# A nanobody against an Algoriphagus DUF3892 domain

This site on the DUF3892 domain-containing protein from Algoriphagus mixes aliphatic and aromatic side chains with charged and polar ones, spread over strands, loops and helix. A binder has to cover the greasy surface without leaving polar groups buried and unpaired. All structures and outcomes here are computed, and none has been tested experimentally.

Target sequence: MTRLRILCCKKFQDSEQKIEITQVGGVNARGEKWAISTKDAVHGIQNGDYEFYIVHEFQELEVLVSEDPEKHLFARGLGYLHNLLEDLPDCP

Starting nanobody: EVQLVESGGGLVQAGGSLRLSCAASGRTSSIMLSGWFRQAPGKERTFVARIDSPSGSTYYADSVKGRFTISRDNAKNTVYLQMNSLKPEDTAIYYCAARGFSDRSKDFTYWGQGTQVTVSS

This is the structural model for those sequences.
Amino acid sequence: MTRLRILCCKKFQDSEQKIEITQVGGVNARGEKWAISTKDAVHGIQNGDYEFYIVHEFQELEVLVSEDPEKHLFARGLGYLHNLLEDLPDCP
Amino acid sequence: EVQLVESGGGLVQAGGSLRLSCAASGRTSSIMLSGWFRQAPGKERTFVARIDSPSGSTYYADSVKGRFTISRDNAKNTVYLQMNSLKPEDTAIYYCAARGFSDRSKDFTYWGQGTQVTVSS
Repeated sequence: MTRLRILCCKKFQDSEQKIEITQVGGVNARGEKWAISTKDAVHGIQNGDYEFYIVHEFQELEVLVSEDPEKHLFARGLGYLHNLLEDLPDCP
Repeated sequence: EVQLVESGGGLVQAGGSLRLSCAASGRTSSIMLSGWFRQAPGKERTFVARIDSPSGSTYYADSVKGRFTISRDNAKNTVYLQMNSLKPEDTAIYYCAARGFSDRSKDFTYWGQGTQVTVSS
């Protein structure tokens, strides 16, 4: 299982002001920029091919897939109530 | 969905080099694994090399380690196999293969038509 750090995401805000993360990205161990859709990241996690994490306040937080039928990526912890993926910068 | 086209095959003398290319088209952003396989006459197709996305990790069959290098150019949606120090036993049809994130099977699902590599002594 390959473990990668997410450094950025692409966000979309619908008419109800709900933030949806549509893409995640980063830089791999070879220094290469990468970006994949949320759906592909969900498949990678659920098929056991990849683990993703973020670093927030010097701590690694695992990126998880939501239990609801509309699968979403999230990272929570450190006392925050919101999805910490939303705090990442936009992918270039 | 995903189409793969190999190029760069040909006839080369032992000790020589060739670079194979595999151009991908279609839903290329969904490719998780890309690789090369080869099939010599009368033999089963065998693994040569693999490069994973998004990690960039590479893997090689023991018979080609140190001689072959897999690489990619994401801007061109192309994967390369640099083959150095070629031997007559490297003679085969070389196939490019790929697997997507959503594929349940651990097998490669997309295959090119192959390119012939012939190494003369």

Residues are numbered sequentially along each chain, without an antibody numbering scheme. Each variant is built from, and compared with, the working design, which is initially the starting nanobody.

## CDR2 and CDR3 across the strands and helix

S53T/F101N is predicted to weaken binding greatly. The nanobody's F101, in CDR3, lies against target I36, D40 and Y50, and the backbone of its S53, in CDR2, hydrogen-bonds to Y50. The variant has no reliable pose. Trading a phenyl ring for a small amide plausibly removes nonpolar cover, though either replacement could be responsible.

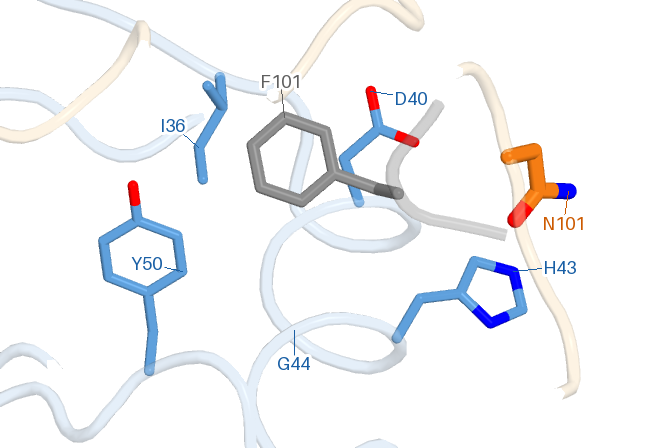
F101N laid onto the earlier design's pose by target I36, D40, H43, G44 and Y50, with the old side chain gray, the new one orange and target residues blue. The close-ups each come from a single predicted structure, whose polar contacts are dashed; a bond that most other predictions lack is treated as absent in the text.

P54I strengthens the modelled interaction and becomes the working design. The CDR2 proline touches target L4, W34 and Y50; isoleucine keeps these and the backbone hydrogen bond to N28, and also reaches I36 and F52. Binder D52 gains contact and a hydrogen bond with Y50, while binder S30 and S53 lose their bonds to target D40 and Y50. Fuller coverage of the hydrophobic patch probably outweighs those losses.

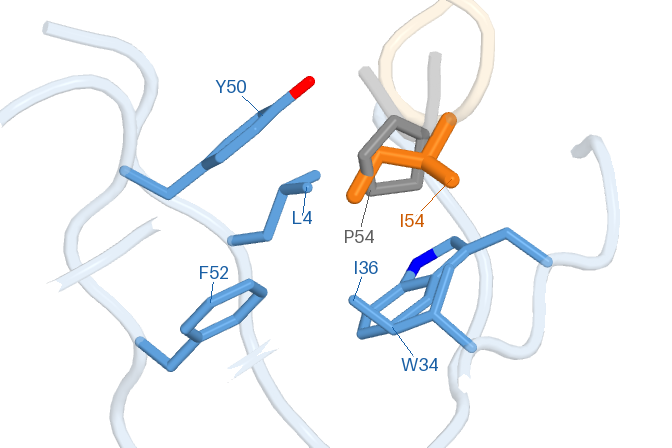
P54I among target L4, W34, I36, Y50 and F52.

S57D/D103S scores above the working design and is carried forward. In CDR2, a serine that only grazes target R30 becomes an aspartate that forms a salt bridge with it. Position 103, in CDR3, keeps its backbone hydrogen bond to target N47. The new charge pair is an appealing explanation, but this variant alone cannot assign credit.

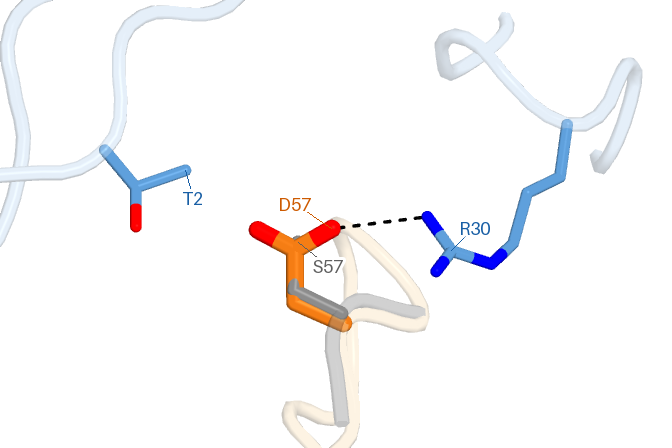
S57D beside target T2 and R30.

F101W/R104W ranks lower. Binder W101 still covers target I36, D40 and Y50 but loses the backbone bond to N47, while W104 rests on H43 and Q46, where the arginine only brushed N47. Binder S102 leaves H43, S55 meets target L4, and K106 bonds to the N47 backbone. The bulkier rings may displace CDR3, offsetting the added contacts.

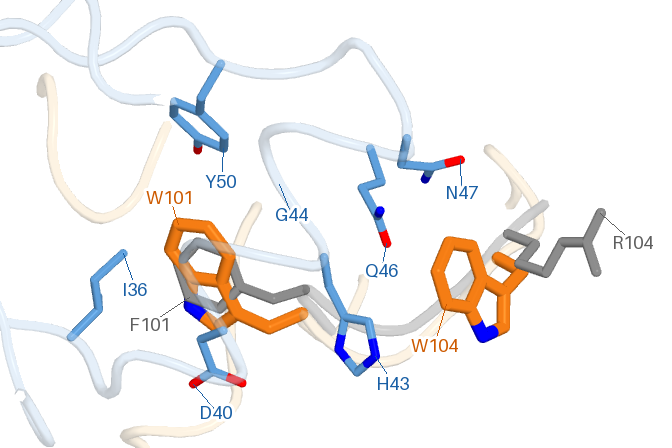
F101W/R104W with target I36, D40, H43, G44, Q46, N47 and Y50.

D57E ranks about level, so the working design keeps aspartate. The longer side chain exchanges the salt bridge to target R30 for a hydrogen bond to T2. That particular bridge therefore looks dispensable, at least when an acidic side chain finds another partner.

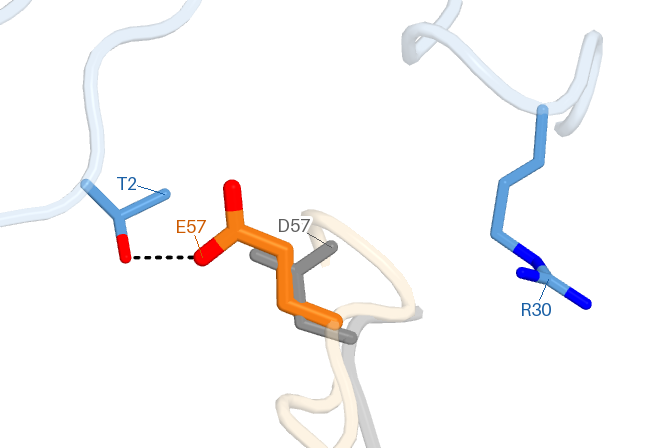
D57E near target T2 and R30.

## Around target D49, Y50 and N28

M32W/G56W underperforms badly in silico. Binder M32, in CDR1, lies against target D49 and Y50, and the backbone of G56, in CDR2, bonds to target R30. The variant cannot be placed with confidence. A rigid indole may not fit where a flexible methionine does, or may distort the loop when it replaces glycine.

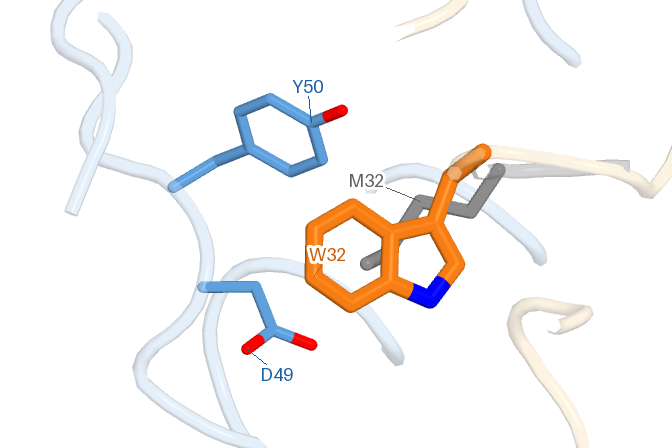
M32W beside target D49 and Y50.

With D52K/R99H, the modelled interaction gets much weaker. Binder D52 normally touches and hydrogen-bonds to target Y50, and R99, in CDR3, forms a salt bridge with D49. No dependable pose remains. Lysine reverses the charge at 52, and histidine is shorter than arginine and mostly neutral, so both pairings are plausibly disrupted.

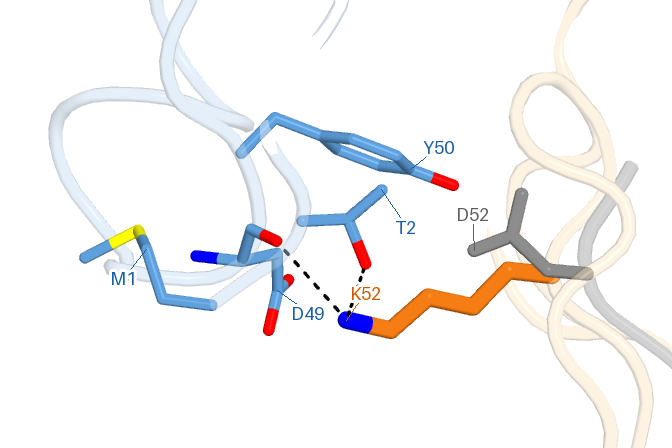
D52K with target M1, T2, D49 and Y50.

S55N scores far below the working design. This CDR2 position keeps its backbone bond to target N28 and adds contact and a hydrogen bond with T2, while binder S30 regains its bond to D40. However, binder I54 loses touch with target F52. The larger side chain may draw the loop out of the hydrophobic patch, a cost the new polar bonds apparently do not repay.

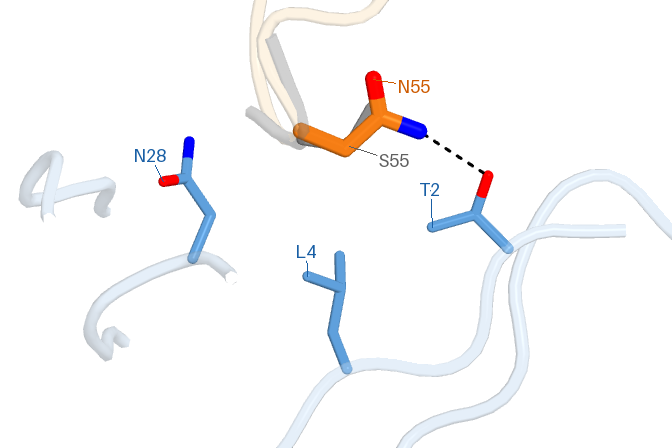
S55N near target T2, L4 and N28.

S30A/R99G is predicted to weaken binding sharply. Binder S30, in CDR1, hardly reaches target D40 by now, whereas glycine at 99 removes the side chain that pairs with D49. The pose becomes uncertain. Loss of the arginine is the likelier cause, consistent with the variant containing R99H, although neither isolates it.

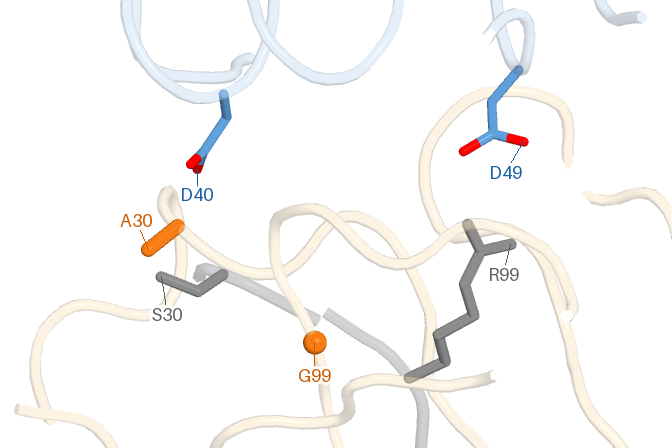
S30A/R99G with target D40 and D49.

## The helix edge and the R30 loop

T58Y/S103Y ranks much lower. Binder Y58, in CDR2, leans on target R30, which threonine only skimmed. Y103 meets target Q46 but gives up the backbone bond to N47; binder S102 now bonds to N47 and leaves H43. The rings may rearrange this polar edge more than they complement it.

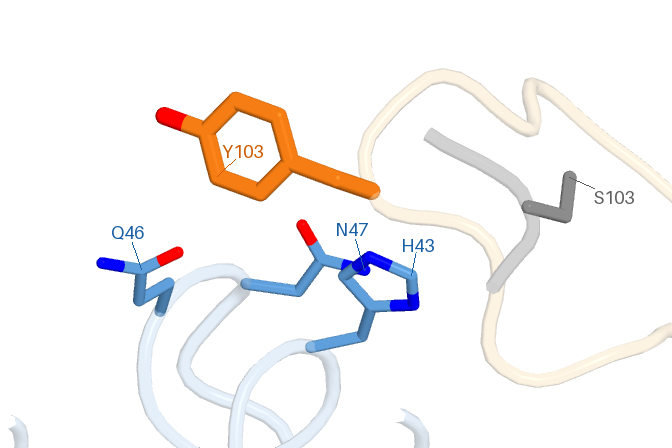
S103Y by target H43, Q46 and N47, with the old binder laid onto the new pose.

S103D leaves predicted binding essentially unchanged, and serine stays. The backbone bond to target N47 fades to a marginal contact, apparently at little cost. Because this restores the original residue, it also points to S57D as the source of the earlier gain from S57D/D103S.

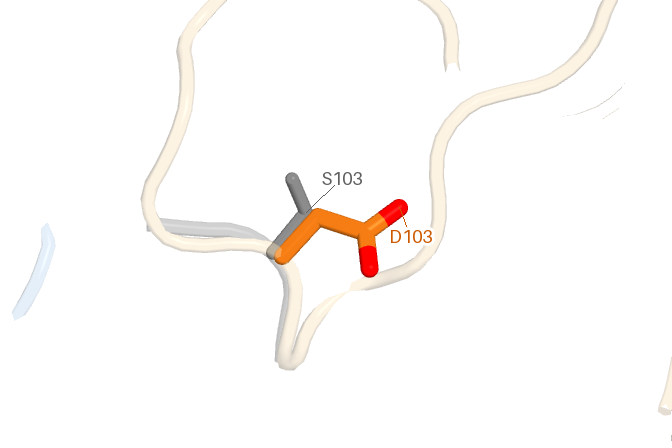
S103D, with no target residue close enough to be drawn.

T58V/S103W underperforms the working design in silico. Binder V58 loses the faint contact with target R30, W103 lies against N47 instead of hydrogen-bonding to it, and binder K106 gains a bond to the N47 backbone. Both variants with a large aromatic at 103 fare poorly, but both also change 58, so the cause is unresolved.

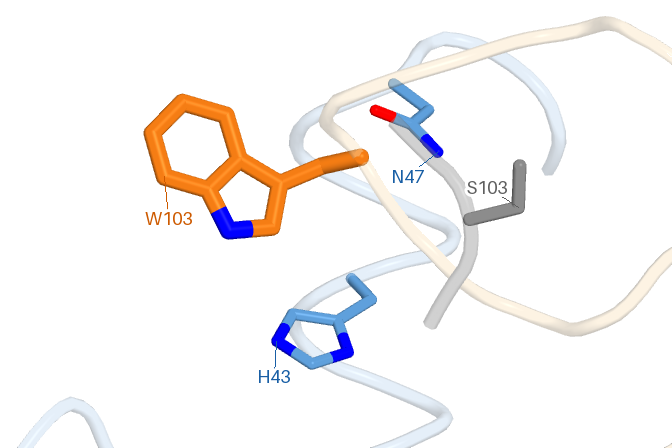
S103W by target H43 and N47, with the old binder laid onto the new pose.

## The nonpolar contacts around target I36 and Y50

M32T/F101L makes the modelled interaction far weaker. Both replacements shrink binder side chains that touch target Y50, and no trustworthy pose emerges. Leucine is still hydrophobic but lacks the flat ring, and threonine lacks methionine's reach. Either loss could leave the surface poorly covered.

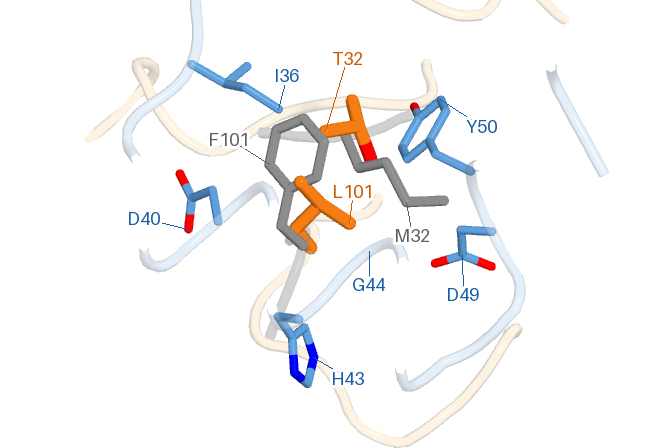
M32T/F101L with target I36, D40, H43, G44, D49 and Y50.

G56S/F101N also scores far below the working design. It alters the glycine whose backbone bonds to target R30 and removes the ring over I36, D40 and Y50, leaving the binder's placement unsettled. The repeated setback with F101N casts suspicion on it, though serine may also restrict the CDR2 turn.

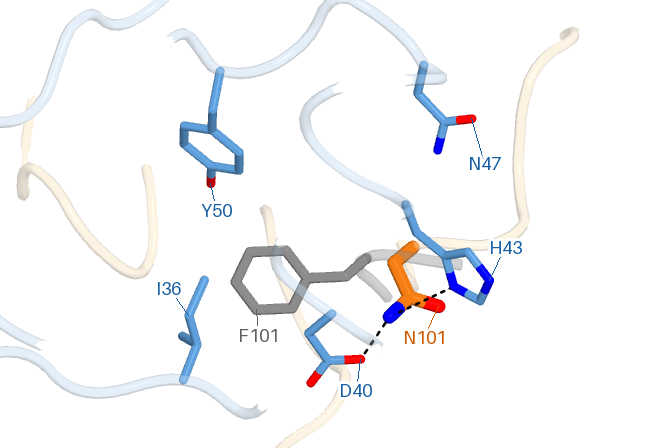
F101N near target I36, D40, H43, N47 and Y50.

S34T/I54L is predicted to strengthen binding and becomes the working design. Binder position 34, in CDR1, has no lasting target contact as either residue. L54 touches the same target residues as isoleucine (L4, W34, I36, Y50 and F52) and keeps the backbone bond to N28. The contacts do not explain the gain; a better leucine fit and an indirect effect of threonine are both possible.

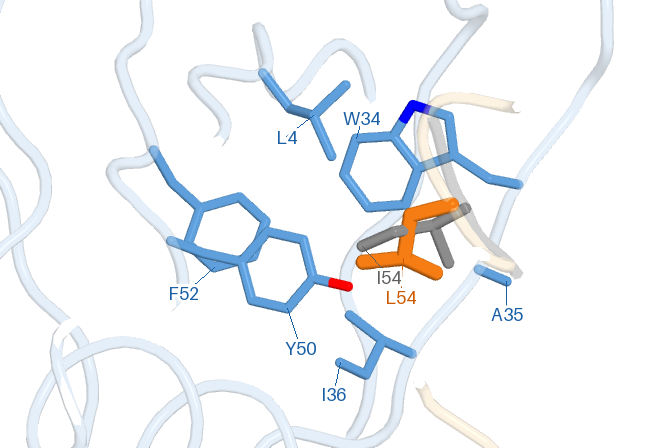
I54L among target L4, W34, A35, I36, Y50 and F52.

## CDR3 beside target H43

S102D scores about the same and is not adopted. Aspartate rests against target H43 as serine does, suggesting that this position accepts a small polar side chain with or without charge.

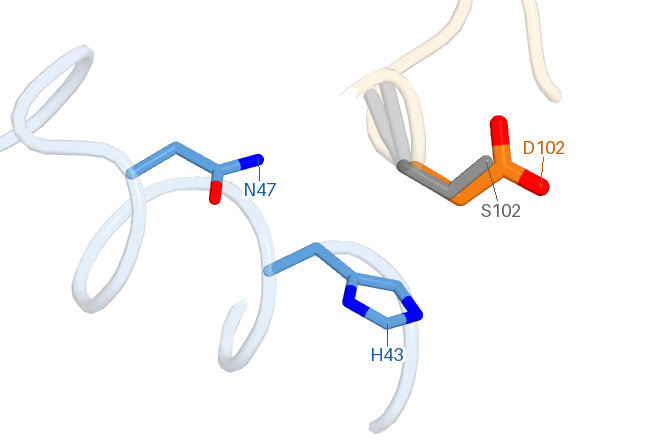
S102D beside target H43 and N47.

S102P ranks far lower. Proline still touches target H43, but binder F101 loses its backbone bond to N47, and in CDR2 both the G56 backbone bond and the D57 salt bridge to target R30 disappear. Proline's constrained backbone may reshape CDR3 and tilt the whole nanobody.

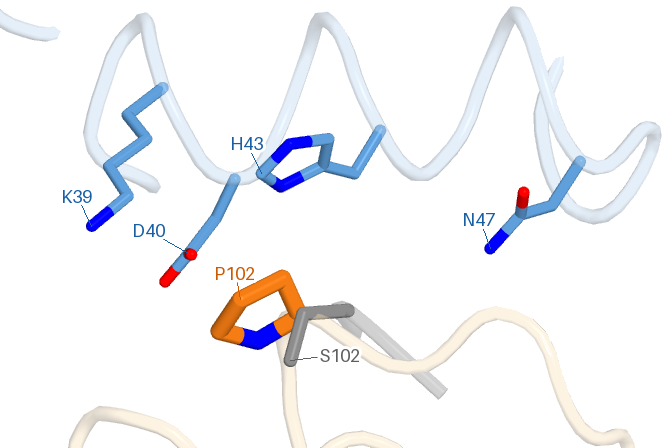
S102P with target K39, D40, H43 and N47.

## What the target asks of a binder

The best design overall carries S34T/P54L/S57D/D103S. It ranks far above the starting nanobody, and its interface is predicted with confidence.

Final nanobody: EVQLVESGGGLVQAGGSLRLSCAASGRTSSIMLTGWFRQAPGKERTFVARIDSLSGDTYYADSVKGRFTISRDNAKNTVYLQMNSLKPEDTAIYYCAARGFSSRSKDFTYWGQGTQVTVSS

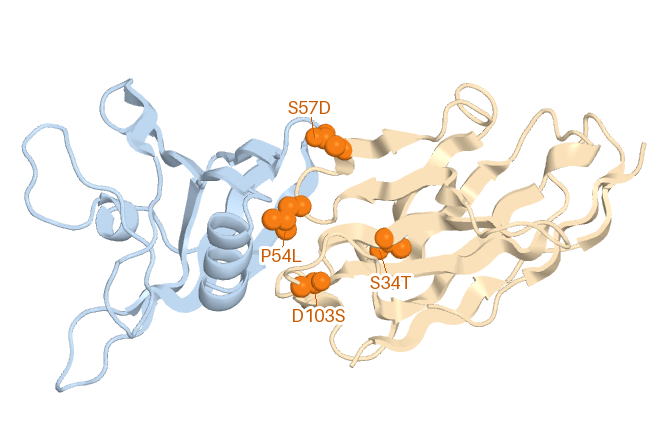
The whole final complex, with the target pale blue, the binder pale orange and side chains that differ from the start as orange spheres.

The predictions favor a branched aliphatic side chain at binder position 54, covering target L4, W34, I36, Y50 and F52. They also favor keeping binder F101 over target I36, D40 and Y50, with M32 and D52 against Y50 and R99 paired with D49. Those binder residues were only replaced in pairs, so their individual importance is inferred.

At the rim, the predictions favor an acidic residue at binder 57, near target R30 and T2, and serine or aspartate at 102 and 103, along H43 and N47. Binder S55 and G56 are best kept small, with their backbones bonded to target N28 and R30. Framework R72 forms a salt bridge with target E32 but was never varied.

The modelled results argue against asparagine at binder 55, proline at 102 and, less directly, additional aromatic bulk at the rim. New peripheral contacts appear to be a poor trade when they disturb the fit over the hydrophobic patch or the seating of the loops.